Scientist: The target is a bacterial thioredoxin domain: MLTLETPQQLAEALAQHPGLLLLIGGKDCGVCQVLKPKIASLLVTEFPAMTLAYIDCQASGEVLCGQIGVFSLPVVRVFFHGDSFGELTRVFSMADIKNLLERPYSLCFN
The starting nanobody, numbered sequentially along its chain, is: DVQLVESGGGLVQPGGSLRLSCAASESSRIPSLMAWYRQGPGEQRELVAVIIIGDLTVYADSVKGRFTISRDNAKNMVYLLMSNLRPEDTAVYYCNRYKGKPWGQGTQVTVSS

Co-folded model of the target and the binder:
């Protein structure tokens, strides 16, 4: 799991990883802290080509979150080869995350 | 991957402005993660600007406040608007996917009185 603090780190992560799931959360966000380990497990077991990146809007990522315009948590964004393939905001399930990943993941890595 | 073509360079006086353009050479889609680089005489190629996720931009300190990277998805274009140009901005400018290869021919910008 990558923890991102700066725009340069975000650009680097998008460039280096063909599949990237970006979780945008906060240390004081209970839902975010529950989602993080569940997403990590989902990627290891069902989507192993995906890299998990995390931004903590309530810690070291506060400035970065402002720069990317994130003002409500959690947010999940999915990228393949640096291109955005979807976003989930505030209220969503693990099933929603799986549904977001399945088709573009299959197209990229199969 | 995508062949990119830079244009819009030229000779300009100090304090002047230019807009550089970056286009795909065919009907290819320009990548979302795009950058401008430059290489001055006898220098290494350096990063100038990056555009990430919608409108998030990052600039080298030497150009911050003077240069603006942007994209127009409808026209499939990325731009670099350069203002208040200085002689030290003289370089060949390249667009590419951030840390991508290969490089195009670039476009020459010369800032001289």
């Amino acid at each position: 799991m990558l923890t991102l603090e700066t725009p340069q780190q975000l650009a680097e992560a998008l460039a280096q990883h063909p599949g990237l799931l970006l979780l945008i959360g906060g240390k004081d966000c209970g839902v975010c802290q529950v989602l993080k380990p569940k997403i990590a497990s989902l990627l290891v077991t069902e989507f192993p080509a995906m890299t998990l990146a995390y931004i903590d809007c309530q810690a070291s990522g506060e400035v970065l979150c402002g720069q990317i315009g994130v003002f409500s948590l959690p947010v999940v964004r999915v990228f393949f080869h640096g291109d955005s393939f979807g976003e989930l905001t505030r209220v969503f399930s693990m099933a929603d995350i799986k549904n977001l990943l399945e088709r573009p993941y299959s197209l990229c890595f199969n | 991957d995508v062949q990119l073509v830079e244009s819009g360079g030229g000779l300009v006086q100090p304090g002047g402005s230019l807009r550089l353009s970056c286009a795909a050479s065919e009907s290819s889609r320009i990548p979302s993660l795009m950058a401008w680089y430059r290489q001055g005489p006898g220098e290494q190629r350096e990063l100038v600007a990056v555009i990430i996720i919608g409108d998030l931009t990052v600039y080298a300190d030497s150009v911050k406040g003077r240069f603006t990277i942007s994209r127009d998805n409808a026209k499939n274009m990325v731009y670099l608007l350069m203002s208040n140009l200085r002689p030290e901005d003289t370089a060949v400018y390249y667009c590419n996917r951030y840390k991508g290869k290969p490089w195009g021919q670039g476009t020459q910008v010369t800032v001289s009185s």

Colleague: All structures and outcomes here are computed, with none measured by experiment.

Scientist: The first step is I52G, in CDR2. Does it improve binding over the starting design?

Colleague: No, predicted binding declines. Glycine removes a hydrophobic side chain and loosens the backbone, but neither version has a reliable position on the target, so contacts cannot explain the loss. The starting design remains the parent.

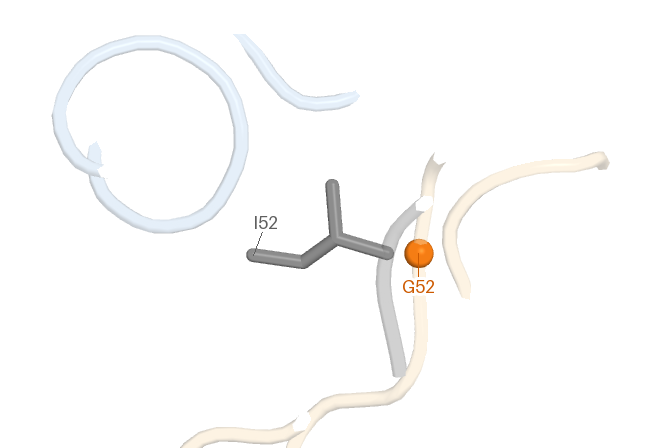
I52G, with the old binder laid onto the new pose and no target residue close enough to draw; close-ups show old side chains gray, new ones orange and target residues blue. Here and below, any dashes link polar atoms that lie close in one sampled model; the text counts only contacts that most of the models share.

Scientist: Does I53W/V58P/R97Q/Y98L, across CDR2 and CDR3, improve complementarity with the target?

Colleague: No, modelled binding worsens. The edits add a bulky ring and a rigid proline to CDR2 and strip a charge and a ring from CDR3. Placement is still uncertain, so no contact accounts for the result.

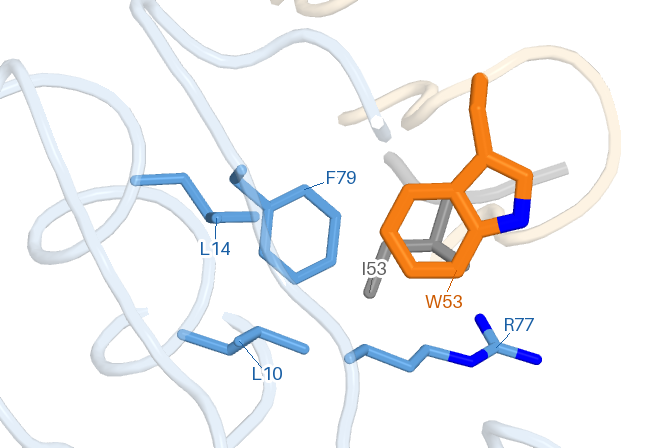
I53W with target Leu10, Leu14, Arg77 and Phe79.

Scientist: Would I regret ordering R29Y/I53Y/G54R/R97N, which touches all three CDRs?

Colleague: No, predicted binding improves greatly, and this becomes the parent. A definite binding mode appears. The binder's Tyr29 and Asn97 both hydrogen-bond to target Asp83, and Asn97 also bonds to the backbone of target Gly82. Binder Tyr53 rests against target Ile68 and hydrogen-bonds to target Arg77, while the new Arg54 finds no lasting partner. Polar groups that complement Asp83 and Arg77 may help fix the orientation, though no edit can be credited alone.

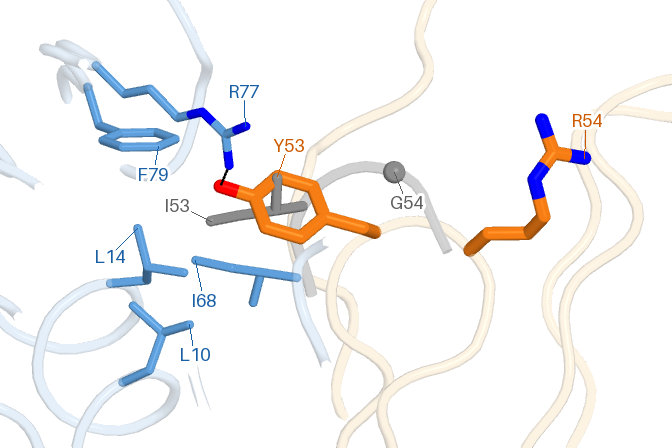
I53Y and G54R with target Leu10, Leu14, Ile68, Arg77 and Phe79.

Scientist: Does Y29S/V50L/V58H/Y98V disrupt the association?

Colleague: Yes, severely in the prediction, and the binding mode is lost. In the parent, Tyr29 reaches target Asp83, Val50 and Val58 meet the helix bearing target Pro7, Gln8 and Ala11, and Tyr98 covers target Ala15 through Pro18 and His81. Shortening both tyrosines may cost reach, while enlarging the valines may crowd the helix.

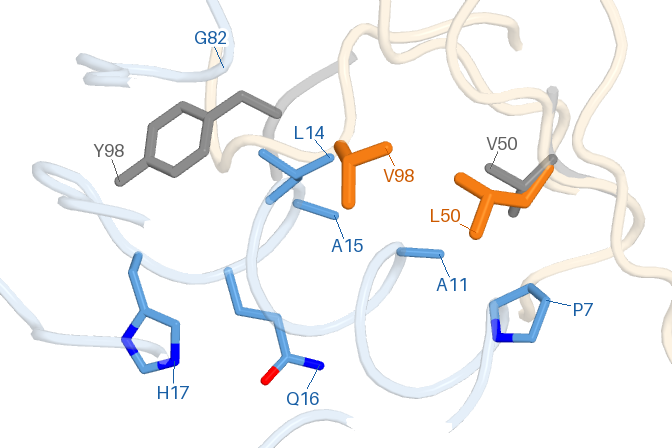
Y98V and V50L on the parent's pose, with target Ala11, Leu14, Ala15 and His17.

Scientist: Compared with the parent, does S32K/Y53F/V58I/K99R bind better?

Colleague: No, computed binding falls sharply, with no dependable placement. Phenylalanine lacks the hydroxyl with which binder Tyr53 can bond to target Arg77, and lysine puts a long, charged chain where binder Ser32 meets target Phe79. Either could matter, although the milder edits at 58 and 99 also alter contacting residues.

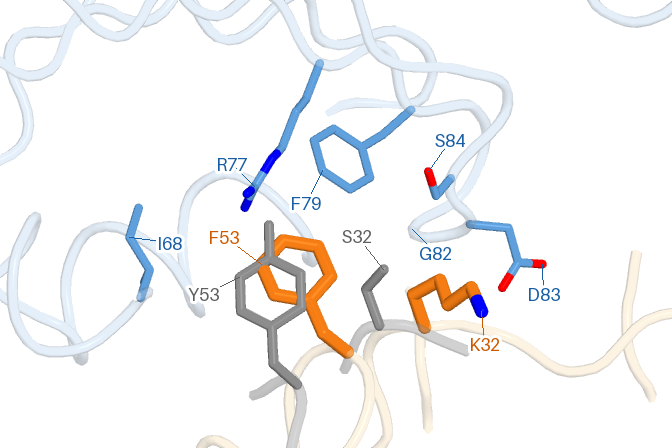
Y53F and S32K with target Ile68, Arg77, Phe79 and Asp83.

Scientist: Does N97F alone, in CDR3, make a better fit?

Colleague: No, predicted binding is far worse, and the binder no longer settles on the target. A phenyl ring cannot replace the hydrogen bonds from binder Asn97 to target Gly82 and Asp83. It may also be hard to accommodate among this parent's other side chains.

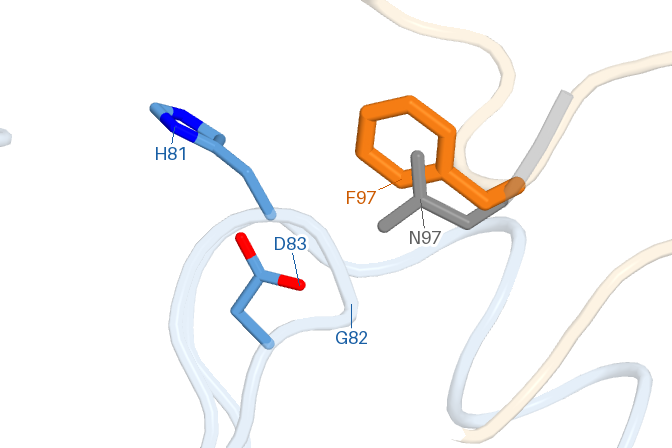
N97F with target His81, Gly82 and Asp83.

Scientist: Is Y29E/Y53L/V58Y/Y98N an order I'd regret?

Colleague: Probably; expected binding is much worse and the placement becomes unreliable. Binder Glu29 would bring a negative charge toward target Asp83, where tyrosine offers a hydrogen bond. Leu53 cannot bond to target Arg77, Asn98 gives up a broad ring, and Tyr58 adds bulk by target Pro7. Their effects cannot be separated.

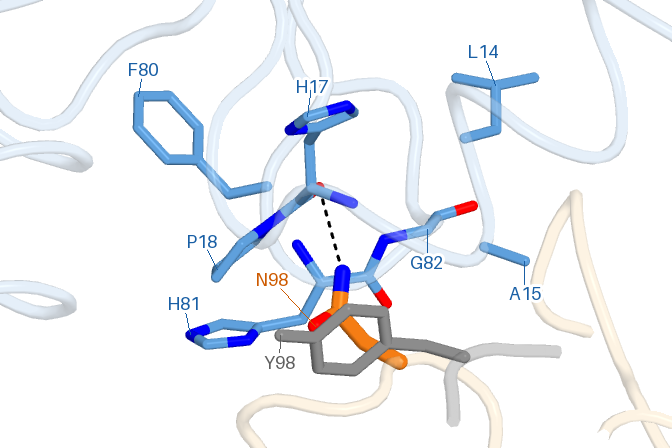
Y98N with target Ala15, His17, Pro18 and His81.

Scientist: Does N97G disrupt the association?

Colleague: No, it is predicted to promote it, giving a new parent. Binder Gly97 only grazes target Ala15, and the asparagine's hydrogen bonds are gone. Binder Tyr29 also loses its bond to target Asp83, and Lys99 its contact with target Gln16. However, binder Ser32 now makes a backbone-to-backbone hydrogen bond with target Gly82, and Leu33 reaches target Ala15. Removing the side chain may let CDR1 settle closer, and the Asn97 bonds are evidently dispensable.

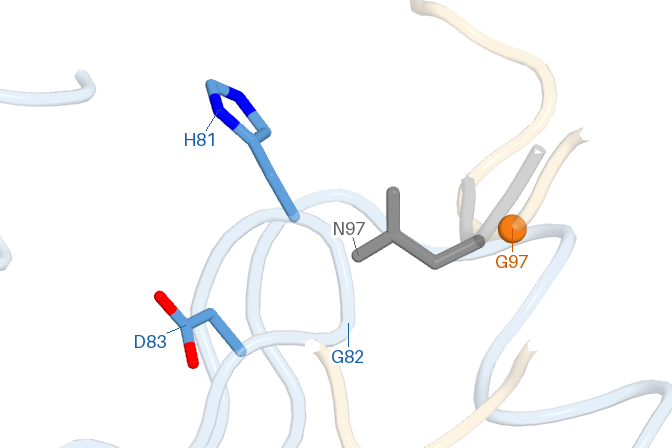
N97G with target His81, Gly82 and Asp83.

Scientist: Does L33F/Y53D/Y98S/K101R bind better than that parent?

Colleague: No, predicted binding declines steeply, despite new contacts. Binder Phe33 adds a backbone bond to target Gly82, and Arg101 forms a salt bridge with target Asp83. But Asp53 loses the tyrosine's contact with target Ile68 and hardly reaches Arg77, while Ser98 leaves target His17 and Pro18. The surface lost with the two tyrosines may outweigh the polar gains.

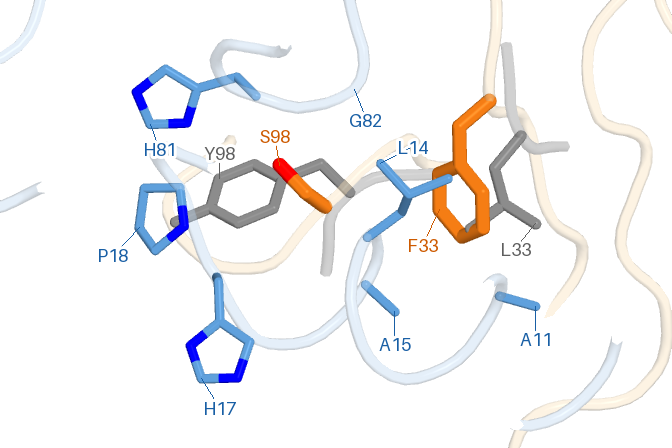
Y98S and L33F with target Leu14, Ala15, Pro18, His81 and Gly82.

Scientist: Is complementarity improved by S32Y/I52P/L56F/G97D?

Colleague: No, modelled binding is much poorer, with no clear docking position. Proline may distort CDR2 where binder Ile52 lies on target Leu10 and Ala11. New rings replace binder Ser32, beside target Phe79, and Leu56, beside target Pro7 and Gln67, and could crowd both sites. Binder Asp97 could also repel target Asp83.

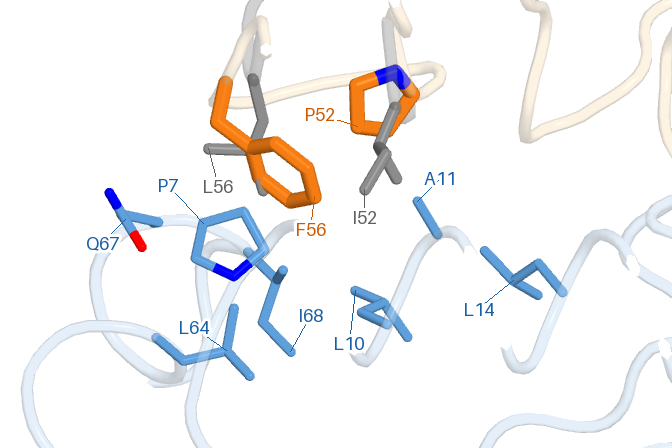
L56F and I52P on the parent's pose, with target Pro7, Leu10, Ala11 and Gln67.

Scientist: Would I regret ordering I52L by itself?

Colleague: Probably; predicted binding gets far worse. Leucine touches the same target residues as isoleucine, Leu10 and Ala11, so local contacts do not explain it. Elsewhere, binder Ser32 trades its backbone bond with target Gly82 for one with Asp83, and binder Leu33 leaves target Ala15. Moving the side chain's branch point may shift how this parent sits.

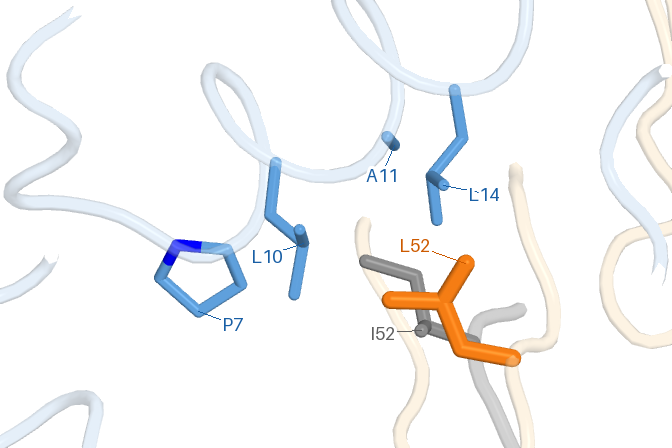
I52L with target Pro7, Leu10, Ala11 and Leu14.

Scientist: Does S32I/I52L/V58A/Y98L interfere with association?

Colleague: Yes, the computed loss is large and the binding mode disappears. Besides repeating I52L, this puts a branched hydrophobe at binder position 32, near target Phe79 and Gly82. It also trims binder Val58, against target Pro7 and Gln8, and Tyr98, against target Pro18 and His81, which may thin the packing in both places.

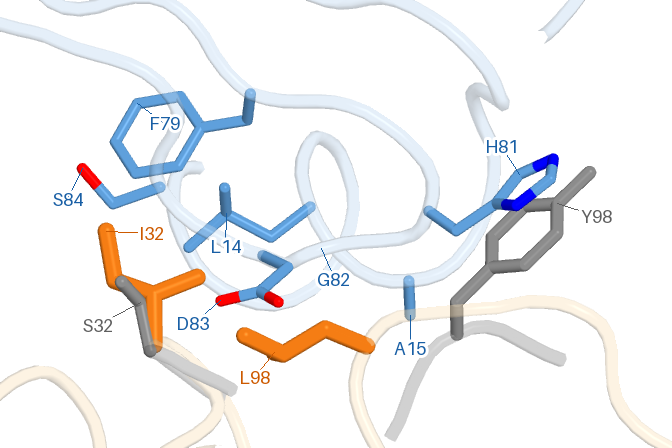
Y98L and S32I on the parent's pose, with target Ala15, Phe79, His81 and Gly82.

Scientist: Against the parent, does I52L/Y53I/G97F/K101N improve binding?

Colleague: Yes, predicted binding improves, and all four edits carry forward. Binder Ile53 gives up the hydrogen bond to target Arg77 but nestles among Leu10, Ile68, Arg77 and Phe79, a largely hydrophobic patch. Binder Phe97 lies against target Leu14, Ala15 and Gly82, which glycine scarcely reaches. Leu52 keeps its contacts with target Leu10 and Ala11, and Asn101 has no steady partner. In CDR1, Ser32 leaves target Phe79 and Gly82 and joins Tyr29 in hydrogen-bonding to target Asp83.

Leu52 and Phe97 each fare badly as single edits to earlier parents, so their value seems to depend on their neighbours. Perhaps the smaller residue at 53 permits a seating that suits both, but no variant isolates that.

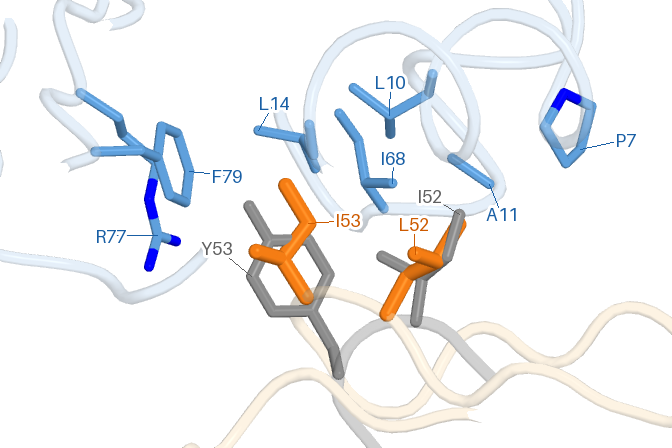
Y53I and I52L with target Leu10, Ala11, Ile68, Arg77 and Phe79.

Scientist: Does Y29F/S32P/R54K/L56D complement the target better?

Colleague: No, expected binding drops heavily, leaving no trustworthy placement. Binder Phe29 and Pro32 lack the groups that donate hydrogen bonds to target Asp83. Asp56 puts a charge where leucine meets target Pro7, Gln67 and Ile68, and Lys54 may not reproduce the arginine's bond to the backbone of target Gly69.

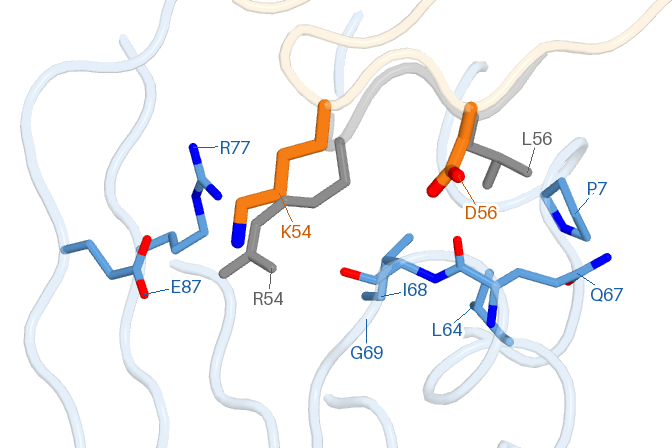
R54K and L56D on the parent's pose, with target Pro7, Gln67, Ile68, Gly69 and Arg77.

Scientist: Is I53G/R54G/Y98M/K99L something I'd regret ordering?

Colleague: Probably; modelled binding is far weaker and the position uncertain. The glycines remove both binder Ile53 and Arg54 from target Ile68 and may make CDR2 floppier. In CDR3, methionine replaces the ring lying on target Pro18, His81 and Gly82, and leucine replaces a lysine that contacts target Gln16. Any of these could contribute.

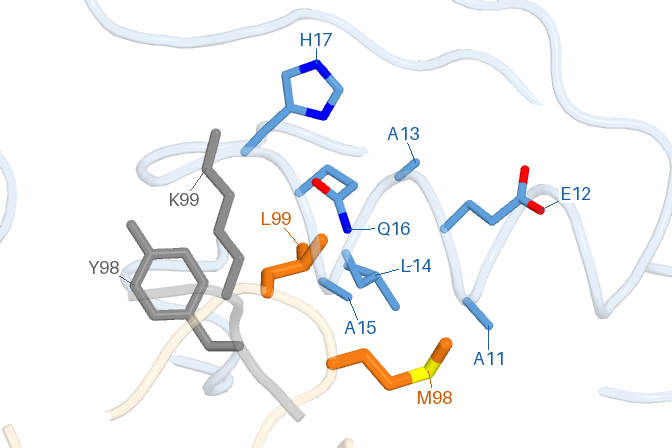
Y98M and K99L on the parent's pose, with target Leu14, Ala15, Gln16 and His17.

Scientist: Does L52F/I53L/R54V/F97M disrupt the association?

Colleague: Yes, strongly in the prediction, though the binder still docks. Binder Phe52 extends its contacts to target Pro7 and Leu14, but Leu53 keeps only target Phe79, and Val54 and Met97 make no persistent contact. All four new residues are hydrophobic, which suggests that shape matters as well as greasiness.

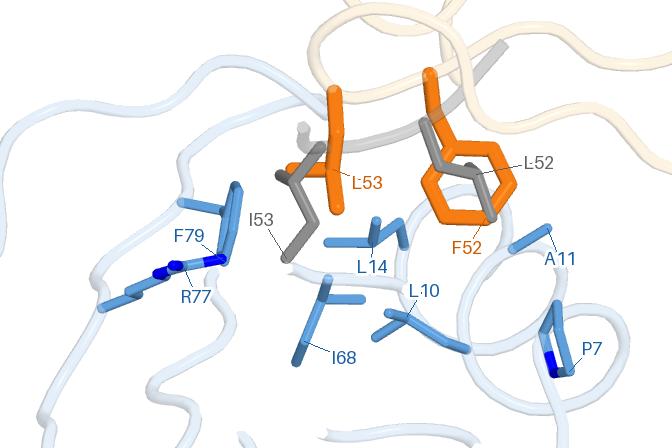
L52F and I53L with target Pro7, Leu10, Leu14, Ile68 and Phe79.

Scientist: Is binding better than the parent's with P31L/L33F/L52F/F97M?

Colleague: No, it is predicted to be much worse, without a settled binding mode. Binder Leu33 and Leu52 fit against target Leu14 and Leu10 respectively, so two rings might crowd that helix. Met97 again removes the ring by target Ala15, and replacing binder Pro31, which only brushes target Asp83, may loosen CDR1.

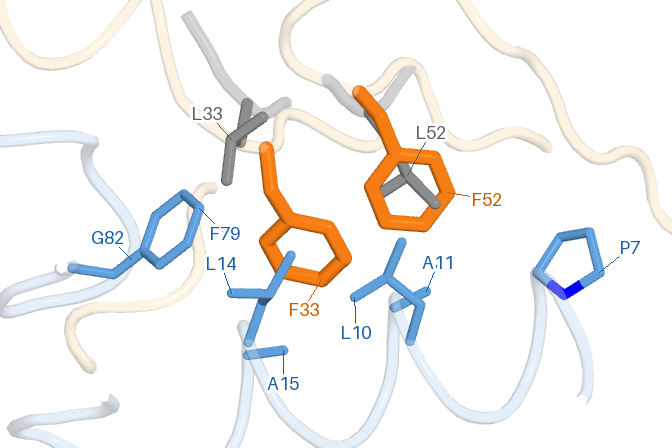
L52F and L33F on the parent's pose, with target Leu10, Ala11, Leu14 and Phe79.

Scientist: Does L33I/L52P/I53F/R54K improve the fit?

Colleague: No, computed binding worsens greatly, and no reliable arrangement emerges. Ile33 changes the branching against target Leu14 and Phe79, Pro52 constrains the CDR2 backbone, and Phe53 brings a ring into the patch that isoleucine fills. Lys54 keeps the positive charge near target Arg77 but may lose the bond to Gly69. The cause could be any or all of them.

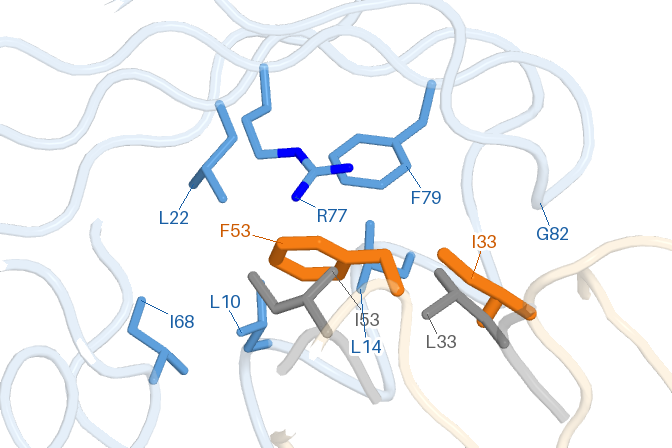
I53F and L33I with target Leu10, Leu14, Ile68, Arg77 and Phe79.

Scientist: Would I regret ordering S32I/I53V/V58T/F97N?

Colleague: Probably; predicted binding is far poorer and the docking doubtful. Binder Ile32 has no hydroxyl for target Asp83, Val53 offers less surface to target Ile68 and Phe79, and Thr58 adds polarity beside target Pro7. Asn97, present in an earlier parent, here replaces a ring against target Leu14 and Ala15. These losses may add up.

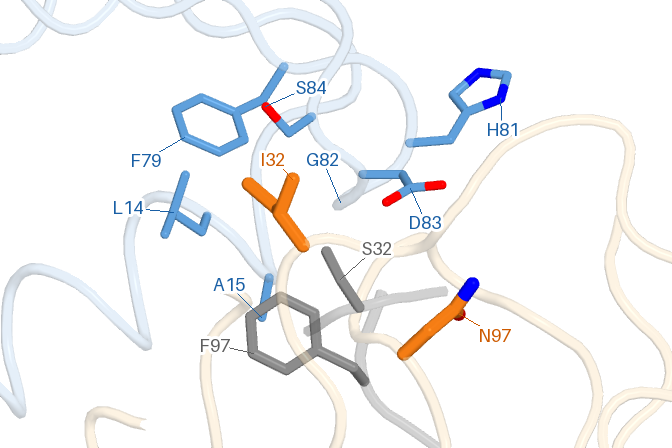
F97N and S32I on the parent's pose, with target Leu14, Ala15, Gly82 and Asp83.

Scientist: Which design comes out best overall?

Colleague: The one made by I52L/Y53I/G97F/K101N, with a confidently modelled interface and far better predicted binding than the start. Its net edits are R29Y/I52L/G54R/R97F/K101N, since position 53 returns to isoleucine.
Its sequence is: DVQLVESGGGLVQPGGSLRLSCAASESSYIPSLMAWYRQGPGEQRELVAVILIRDLTVYADSVKGRFTISRDNAKNMVYLLMSNLRPEDTAVYYCNFYKGNPWGQGTQVTVSS

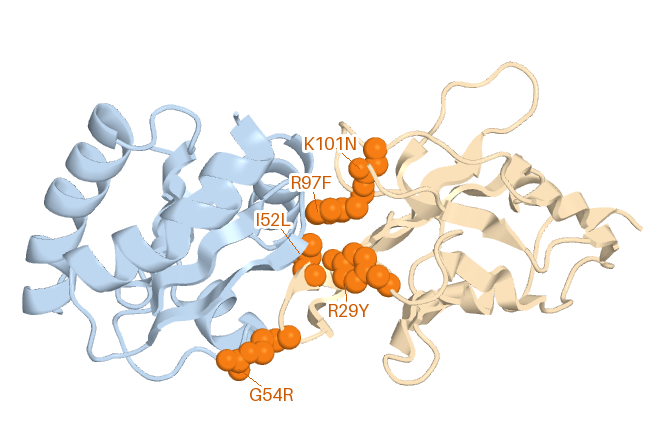
The final complex, with the target pale blue, the binder pale orange and side chains that differ from the start as orange spheres.

Scientist: So what does this target want from a binder?

Colleague: The predictions favor closely fitted hydrophobic side chains over the target's helical face, from Pro7 to Ala15, and the adjoining Ile68 and Phe79. The binder supplies aliphatic Leu33, Leu52, Ile53, Leu56 and Val58. Its aromatic Phe97 covers target Leu14, Ala15 and Gly82, and Tyr98 covers target Pro18, His81 and Gly82.

Around that core, they favor hydrogen-bond donors: binder Tyr29 and Ser32 for target Asp83, Arg54 for the backbone of target Gly69, despite the like charge of Arg77 nearby, and Lys99 for the backbone of target Ala15 and Gln16.

They disfavor designs that put proline or glycine at binder position 52, acids at 29, 53 or 56, bulk at 32, or a smaller residue at 98, though most of that evidence comes from combined edits. An extra salt bridge or hydrogen bond does not guarantee better predicted binding, and positions 52, 53 and 97 are best chosen together.